# Nanobody mutations against a RelE/ParE toxin

The target is a RelE/ParE family toxin from a Campylobacterota toxin-antitoxin system.

Target sequence: MQIIRDEKYILKLQSILNFIAKDSFDRANQFKNNLDNQIDNLVNMPLKCRKSIYFSDENIRDLIFMGYVIPYKIDENRITIIGINKYKDSLF

Starting nanobody, numbered sequentially along the chain: QLQLVESGGGLVQAGGSMRLSCAASGSISNYIMGWHRQAPGKQRELVAAIGSGGTYYDDSVKGRFTISRDNTKNTVYLQMNSLKVEDTAVYYCARFDQSSSIWDYWGQGTQVTVSS

Co-folded model of the target and the binder:
């Protein structure tokens, strides 16, 4: 099973990392490393996260990480990471 | 090996405009490309990025800077308007590798100096 990071996710993540890095580069690096580990583990249990509250597709799940919501779509051979948003600041 | 070469930097008065170019030695059409900058004594920071359908701008440059690209010329541009002294930095072009999730190719940089 392959993990694909969508362009929207990558661009939004860079914004978040820049924000954290203005306070601490170490915390930004830890955030990225810990998030990447959680995403990589999705191949082991793709359905462990709850169904997305933002999408009606049953194959879209939400990974919750440090106050962020990371929707991902499960297909036969791949997991696509669709985006990343603050849990309470934005619905998208 | 991809090579990225920046050009267009120099000295400009505050309030002025400048356009940076980044020429790539190969195709960039399927990659996210970005402009980073490093001011003296500061860490390098992402200023703007462009993918196939989306862009990112740091809050410090929104409304003043525009990233664009010409895939037929394998070139990325940064149009910088309403320049401020705090925009003074070395500007680097870079490519994002989606597989490794890092910026894997970097240019040598071009100096932008904004005088008051």

All structures and binding effects described here are computed predictions rather than experimental measurements.

## Mutant 1

The nanobody changes Ile32 to Val, Gly53 to Arg and Ser101 to Tyr. Originally, Ile32 (CDR1) rests against target Glu7, Ile10 and Leu11, while the backbones of Gly53 (CDR2) and Ser101 (CDR3) hydrogen-bond to target Glu7 and Lys32, respectively. Does predicted binding go up, go down or stay flat?

Sharply down, so the start remains the working design. No reliable complex emerges, and no single mutation can be blamed.

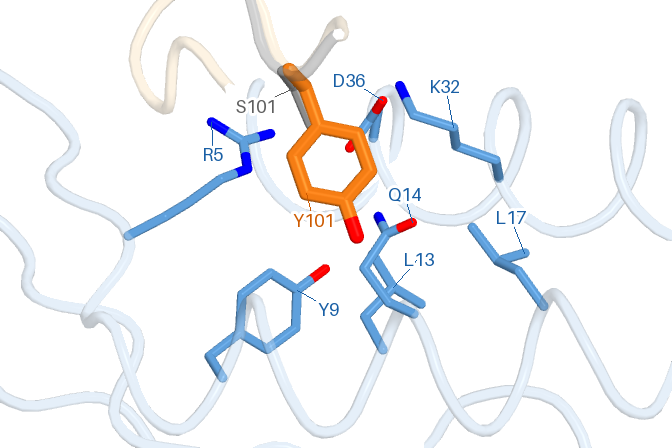
Ser101 to Tyr on the earlier pose, with the old side chain gray, the new one orange, and target residues, including Lys32 and Asp36, blue. Each close-up shows one of several predicted models, with close polar atoms joined by dashes; a bond that most other predictions lack is treated as absent in the text.

## Mutant 2

In CDR2, Ser52 hydrogen-bonds to target Glu7, and Tyr56 contacts target Ser15 and Asn18. Might changing Ser52 to Arg, Tyr56 to Trp and Ser101 to Trp weaken binding?

Yes, much poorer binding is expected, with no dependable pose. Enlarging three interface residues at once may crowd the site.

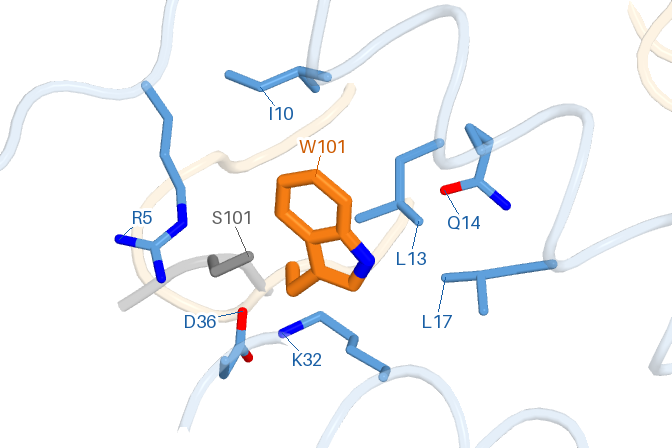
Ser101 to Trp beside target Leu13, Gln14 and Lys32.

## Mutant 3

Asp58 in CDR2 forms a salt bridge with target Lys22. What happens on changing Asp58 to Ser together with Ile32 to Pro, beside target Ile10?

Predicted binding is badly impaired, and the pose is uncertain. Serine removes the charge pairing, and proline may distort CDR1.

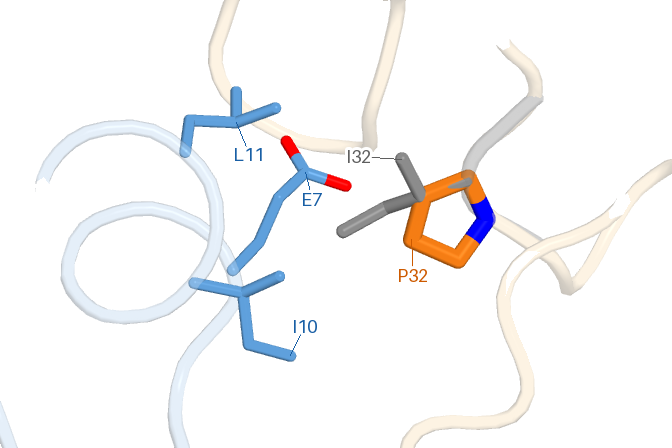
Ile32 to Pro on the earlier pose, near target Glu7, Ile10 and Leu11.

## Mutant 4

In CDR3, the Gln98 side chain hydrogen-bonds to the backbone of target Arg5 and lies against target Ile10. Is binding diminished by changing Gln98 to Glu, along with Ile32 to Val and Ser101 to Met?

Yes, greatly, in the prediction. No trustworthy pose shows why, though this is another setback involving a larger residue at binder position 101.

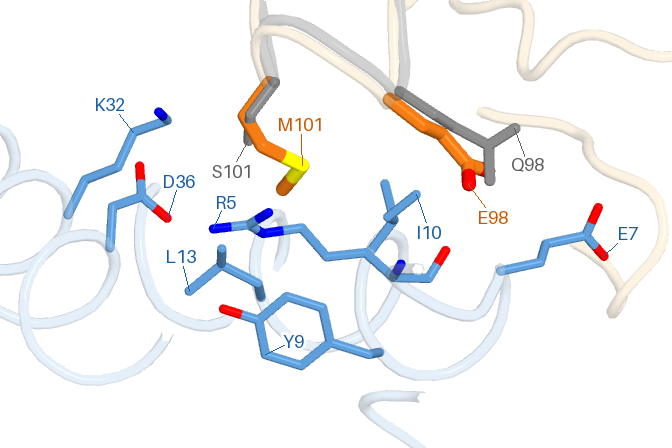
Ser101 to Met and Gln98 to Glu on the earlier pose, near target Arg5, Ile10 and Lys32.

## Mutant 5

Gly51 in CDR2 only grazes target Glu7. Changing Gly51 to Ile accompanies Gln98 to Glu, beside target Arg5. Is modelled binding up, down or flat?

Far down, without a credible pose. Glutamate lacks glutamine's hydrogen-bond donor, which could explain both mutants carrying it, but isoleucine might also crowd CDR2.

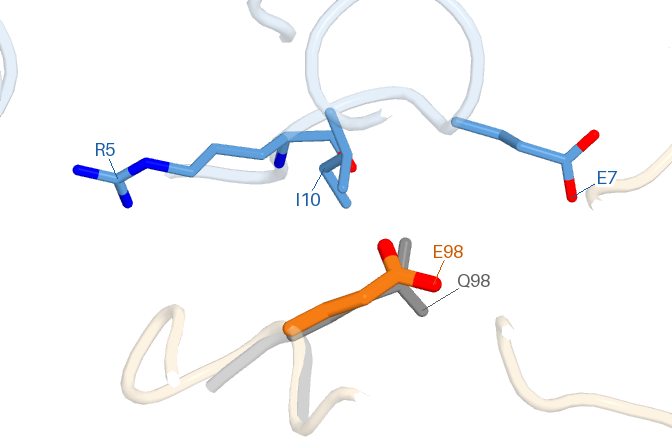
Gln98 to Glu on the earlier pose, near target Arg5, Glu7 and Ile10.

## Mutant 6

Thr55 (CDR2) brushes target Leu11, and Phe96 (CDR3) sits against target Ile10. Might changing Thr55 to Met and Phe96 to Thr give poorer binding?

No; better binding is predicted, and both mutations enter the working design. Met55 and Thr96 touch those same partners only lightly, but CDR3 contacts shift. Gln98 now bonds to the backbone of target Arg5 through its own backbone instead of its side chain, and the Ser99 backbone also bonds to Arg5. Binder Ser101 trades its bond to target Lys32 for packing against Ile10. The loop may settle more favorably, though neither mutation can be credited alone.

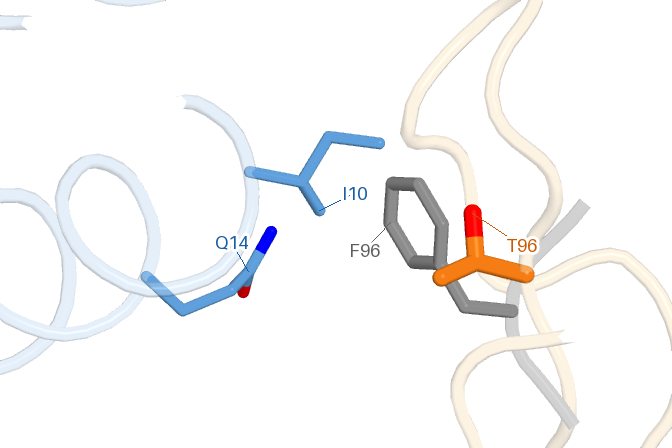
Phe96 to Thr beside target Ile10 and Gln14.

## Mutant 7

Ser100 in CDR3 makes only glancing contact with target Arg5 and Lys32. What does changing Ser100 to Asp do?

It severely impairs predicted binding, leaving no reliable pose. The contacts do not explain this, since an acid would seem to suit these positively charged neighbors.

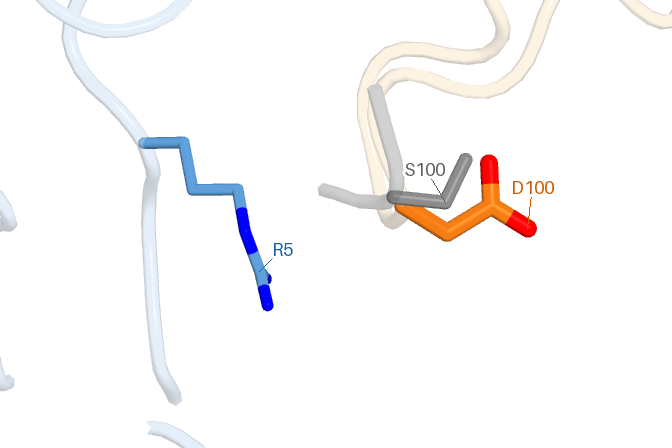
Ser100 to Asp on the earlier pose, near target Arg5.

## Mutant 8

Trp103 in CDR3 packs against and hydrogen-bonds to target Gln14, while the Gly53 backbone holds target Glu7. Is binding diminished by changing Gly53 to Trp and Trp103 to His?

Yes, computed binding falls steeply, and the pose is unresolved. Histidine may cover Gln14 less well, or tryptophan may fit awkwardly beside Glu7.

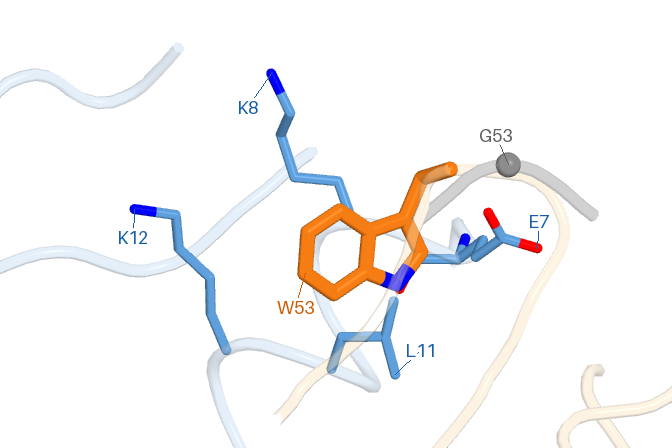
Gly53 to Trp on the earlier pose, near target Glu7, Lys8 and Leu11.

## Mutant 9

Tyr56 lies against target Ser15 and Asn18 and hydrogen-bonds to the latter. Does changing Tyr56 to Ser send predicted binding up or down, or leave it flat?

Down, with an uncertain pose. Serine keeps a hydroxyl but is probably too short to replace the ring's reach and packing along the target helix.

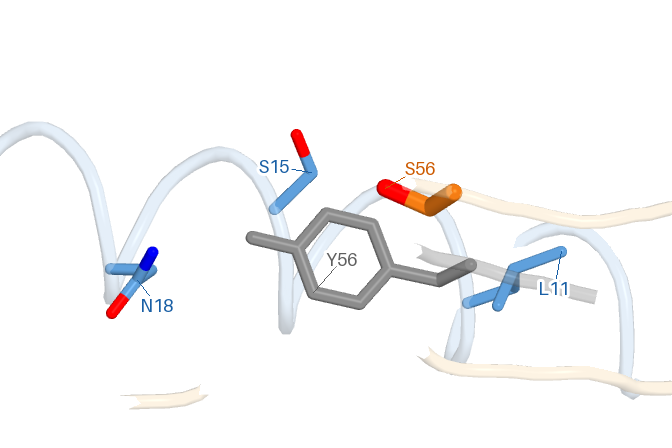
Tyr56 to Ser beside target Leu11, Ser15 and Asn18.

## Mutant 10

Ser52 hydrogen-bonds to target Glu7 through both backbone and side chain. Might changing Ser52 to Asn weaken binding?

No; similar binding is expected, and the working design keeps serine. Asn52 retains only the backbone bond, suggesting that the side-chain bond is dispensable.

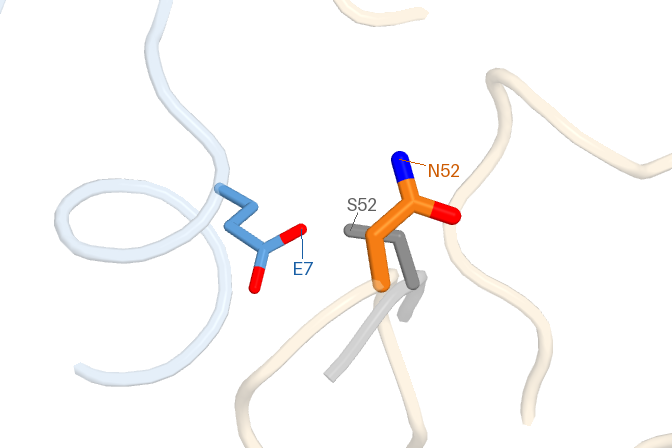
Ser52 to Asn beside target Glu7.

## Mutant 11

Ile32 nestles against Glu7, Ile10 and Leu11 on the target helix. What does changing Ile32 to Phe do?

It strongly impairs modelled binding, and no convincing complex forms. Phenylalanine is also hydrophobic, but its rigid ring is probably too large for this space.

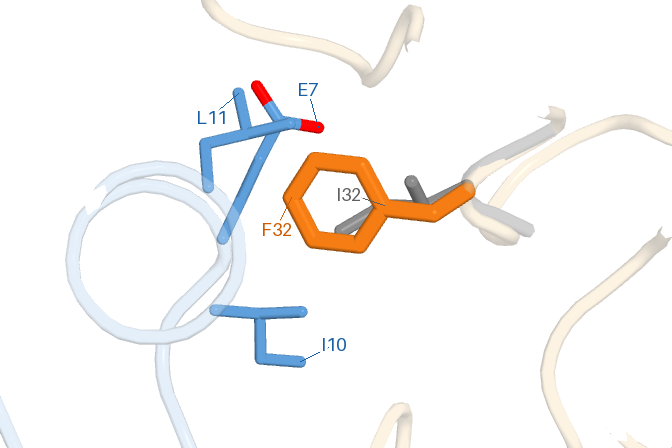
Ile32 to Phe on the earlier pose, near target Glu7, Ile10 and Leu11.

## Mutant 12

Gly53 offers target Glu7 only a backbone hydrogen bond. Is binding diminished by changing Gly53 to Arg alone?

No; predicted binding is enhanced, and Arg53 joins the working design. It keeps the backbone bond, packs against Glu7 and adds a salt bridge to target Asp6. A long, positive side chain appears to suit this acidic patch, so mutant 1 probably suffered from its other mutations or their combination.

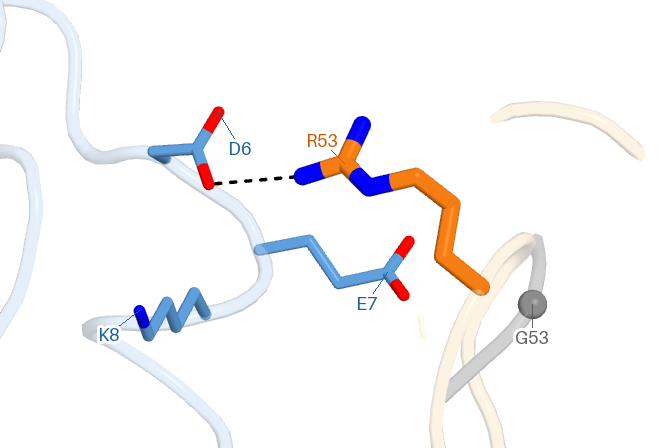
Gly53 to Arg beside target Asp6, Glu7 and Lys8.

## Mutant 13

Ser52 bonds to target Glu7, Tyr56 contacts target Ser15 and Asn18, and the Ser100 backbone now bonds to target Lys32. Might changing Ser52 to Arg, Tyr56 to Asn and Ser100 to Tyr give poorer binding?

Yes, poorer binding is expected. Arg52 keeps only its backbone bond, Asn56 bonds instead to the backbone of target Leu11, and Tyr100 merely skims target Arg5. Losing the ring at position 56 plausibly contributes, as in mutant 9.

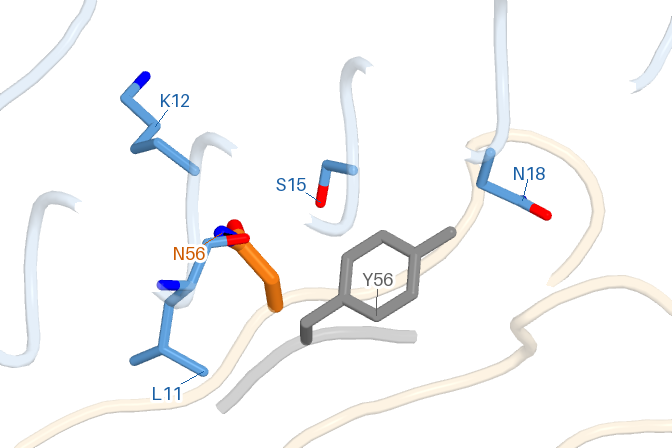
Tyr56 to Asn beside target Leu11, Ser15 and Asn18.

## Mutant 14

With Arg53 next door, Ser52 still holds target Glu7 through backbone and side chain. On changing Ser52 to Asn now, is predicted binding up, down or flat?

Up, and Asn52 is carried forward. Again only the backbone bond remains, so the contacts do not explain the gain. The contrast with mutant 10 suggests that the effect depends on the neighboring arginine.

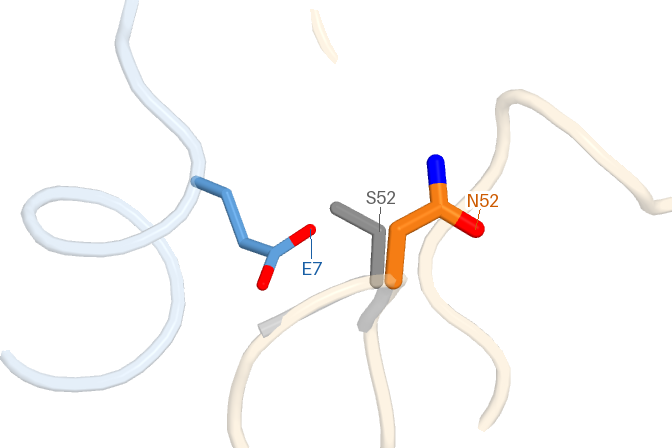
Ser52 to Asn near target Glu7.

## Mutant 15

The backbones of Gly54 (CDR2), Ser100 and Ser101 hydrogen-bond to target Glu7, Lys32 and Gln14, respectively, and Ser101 also leans on target Ile10. Might changing Gly54 to Asp, Ser100 to Thr and Ser101 to Gly weaken binding?

Yes, weaker binding is predicted. Asp54 keeps its backbone bond but brings a negative charge close to Glu7, while Thr100 and Gly101 make only faint contacts. Repulsion and a looser CDR3 could both contribute.

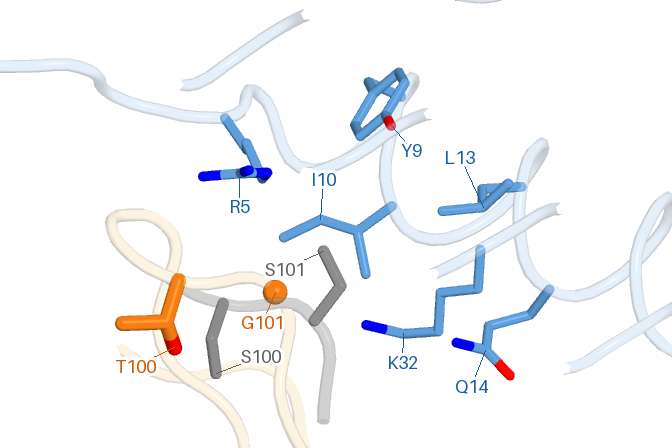
Ser101 to Gly and Ser100 to Thr near target Arg5, Ile10, Gln14 and Lys32.

## Mutant 16

Ile32 contacts target Glu7, Ile10 and Leu11. In CDR3, Thr96 scarcely reaches target Ile10, and Ile102 grazes target Lys32. Is binding diminished by changing Ile32 to Val, Thr96 to Phe and Ile102 to Asp?

No; computed binding is enhanced, and all three are kept. Val32 still packs against Glu7 and Ile10, Phe96 restores packing against Ile10, and Asp102 has no lasting target contact. Binder Gln98 and Ser101 gain hydrogen bonds to target Arg5, which Ser101 also presses against. In exchange, Gln98 leaves target Ile10, and Ser100 and Ser101 lose their backbone bonds to target Lys32 and Gln14. The restored ring and rearranged CDR3 may outweigh these losses, but individual contributions cannot be separated.

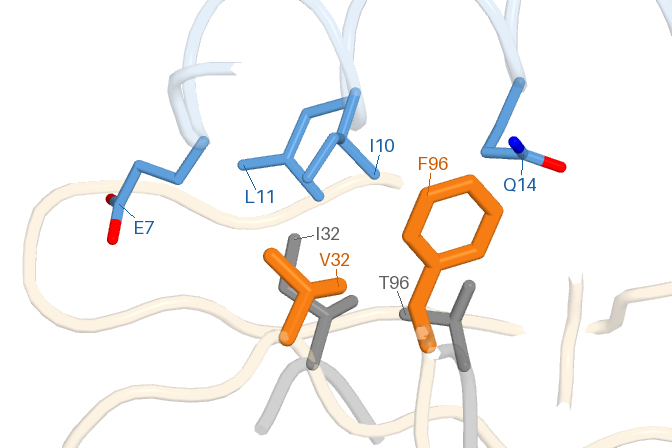
Ile32 to Val and Thr96 to Phe near target Glu7, Ile10, Leu11 and Gln14.

## What this target wants from a binder

Mutant 16 is the best design overall, with far better predicted binding than the start. It carries Ile32 to Val, Ser52 to Asn, Gly53 to Arg, Thr55 to Met and Ile102 to Asp.

Final sequence: QLQLVESGGGLVQAGGSMRLSCAASGSISNYVMGWHRQAPGKQRELVAAIGNRGMYYDDSVKGRFTISRDNTKNTVYLQMNSLKVEDTAVYYCARFDQSSSDWDYWGQGTQVTVSS

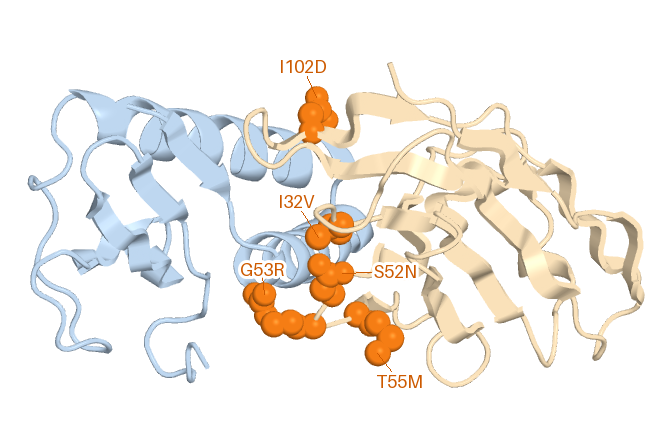
The final complex, with the target pale blue, the binder pale orange and side chains that differ from the start as orange spheres.

The predictions favor a binder that follows the target helix from Glu7 to Lys22. At its acidic end, they favor backbone hydrogen bonds from binder positions 52 to 54, with asparagine at 52 and arginine at 53 reaching target Asp6. Around target Ile10, they favor a modest branched residue at binder position 32, with valine accompanied by Phe96 in the best design.

Farther along, the favored design keeps Trp103 against target Gln14, Tyr56 against target Ser15 and Asn18, and Asp58 paired with target Lys22. Framework Leu46 and Gln43 add packing against target Gln14 and Phe25. In CDR3, Gln98 and the small, polar Ser99 and Ser101 engage the target strand at Arg5.

The predictions disfavor phenylalanine at binder position 32, serine at 56 and aspartate at 100. Acids at 54 or 98 and bulky residues at 101 also look risky, although they appear only alongside other mutations.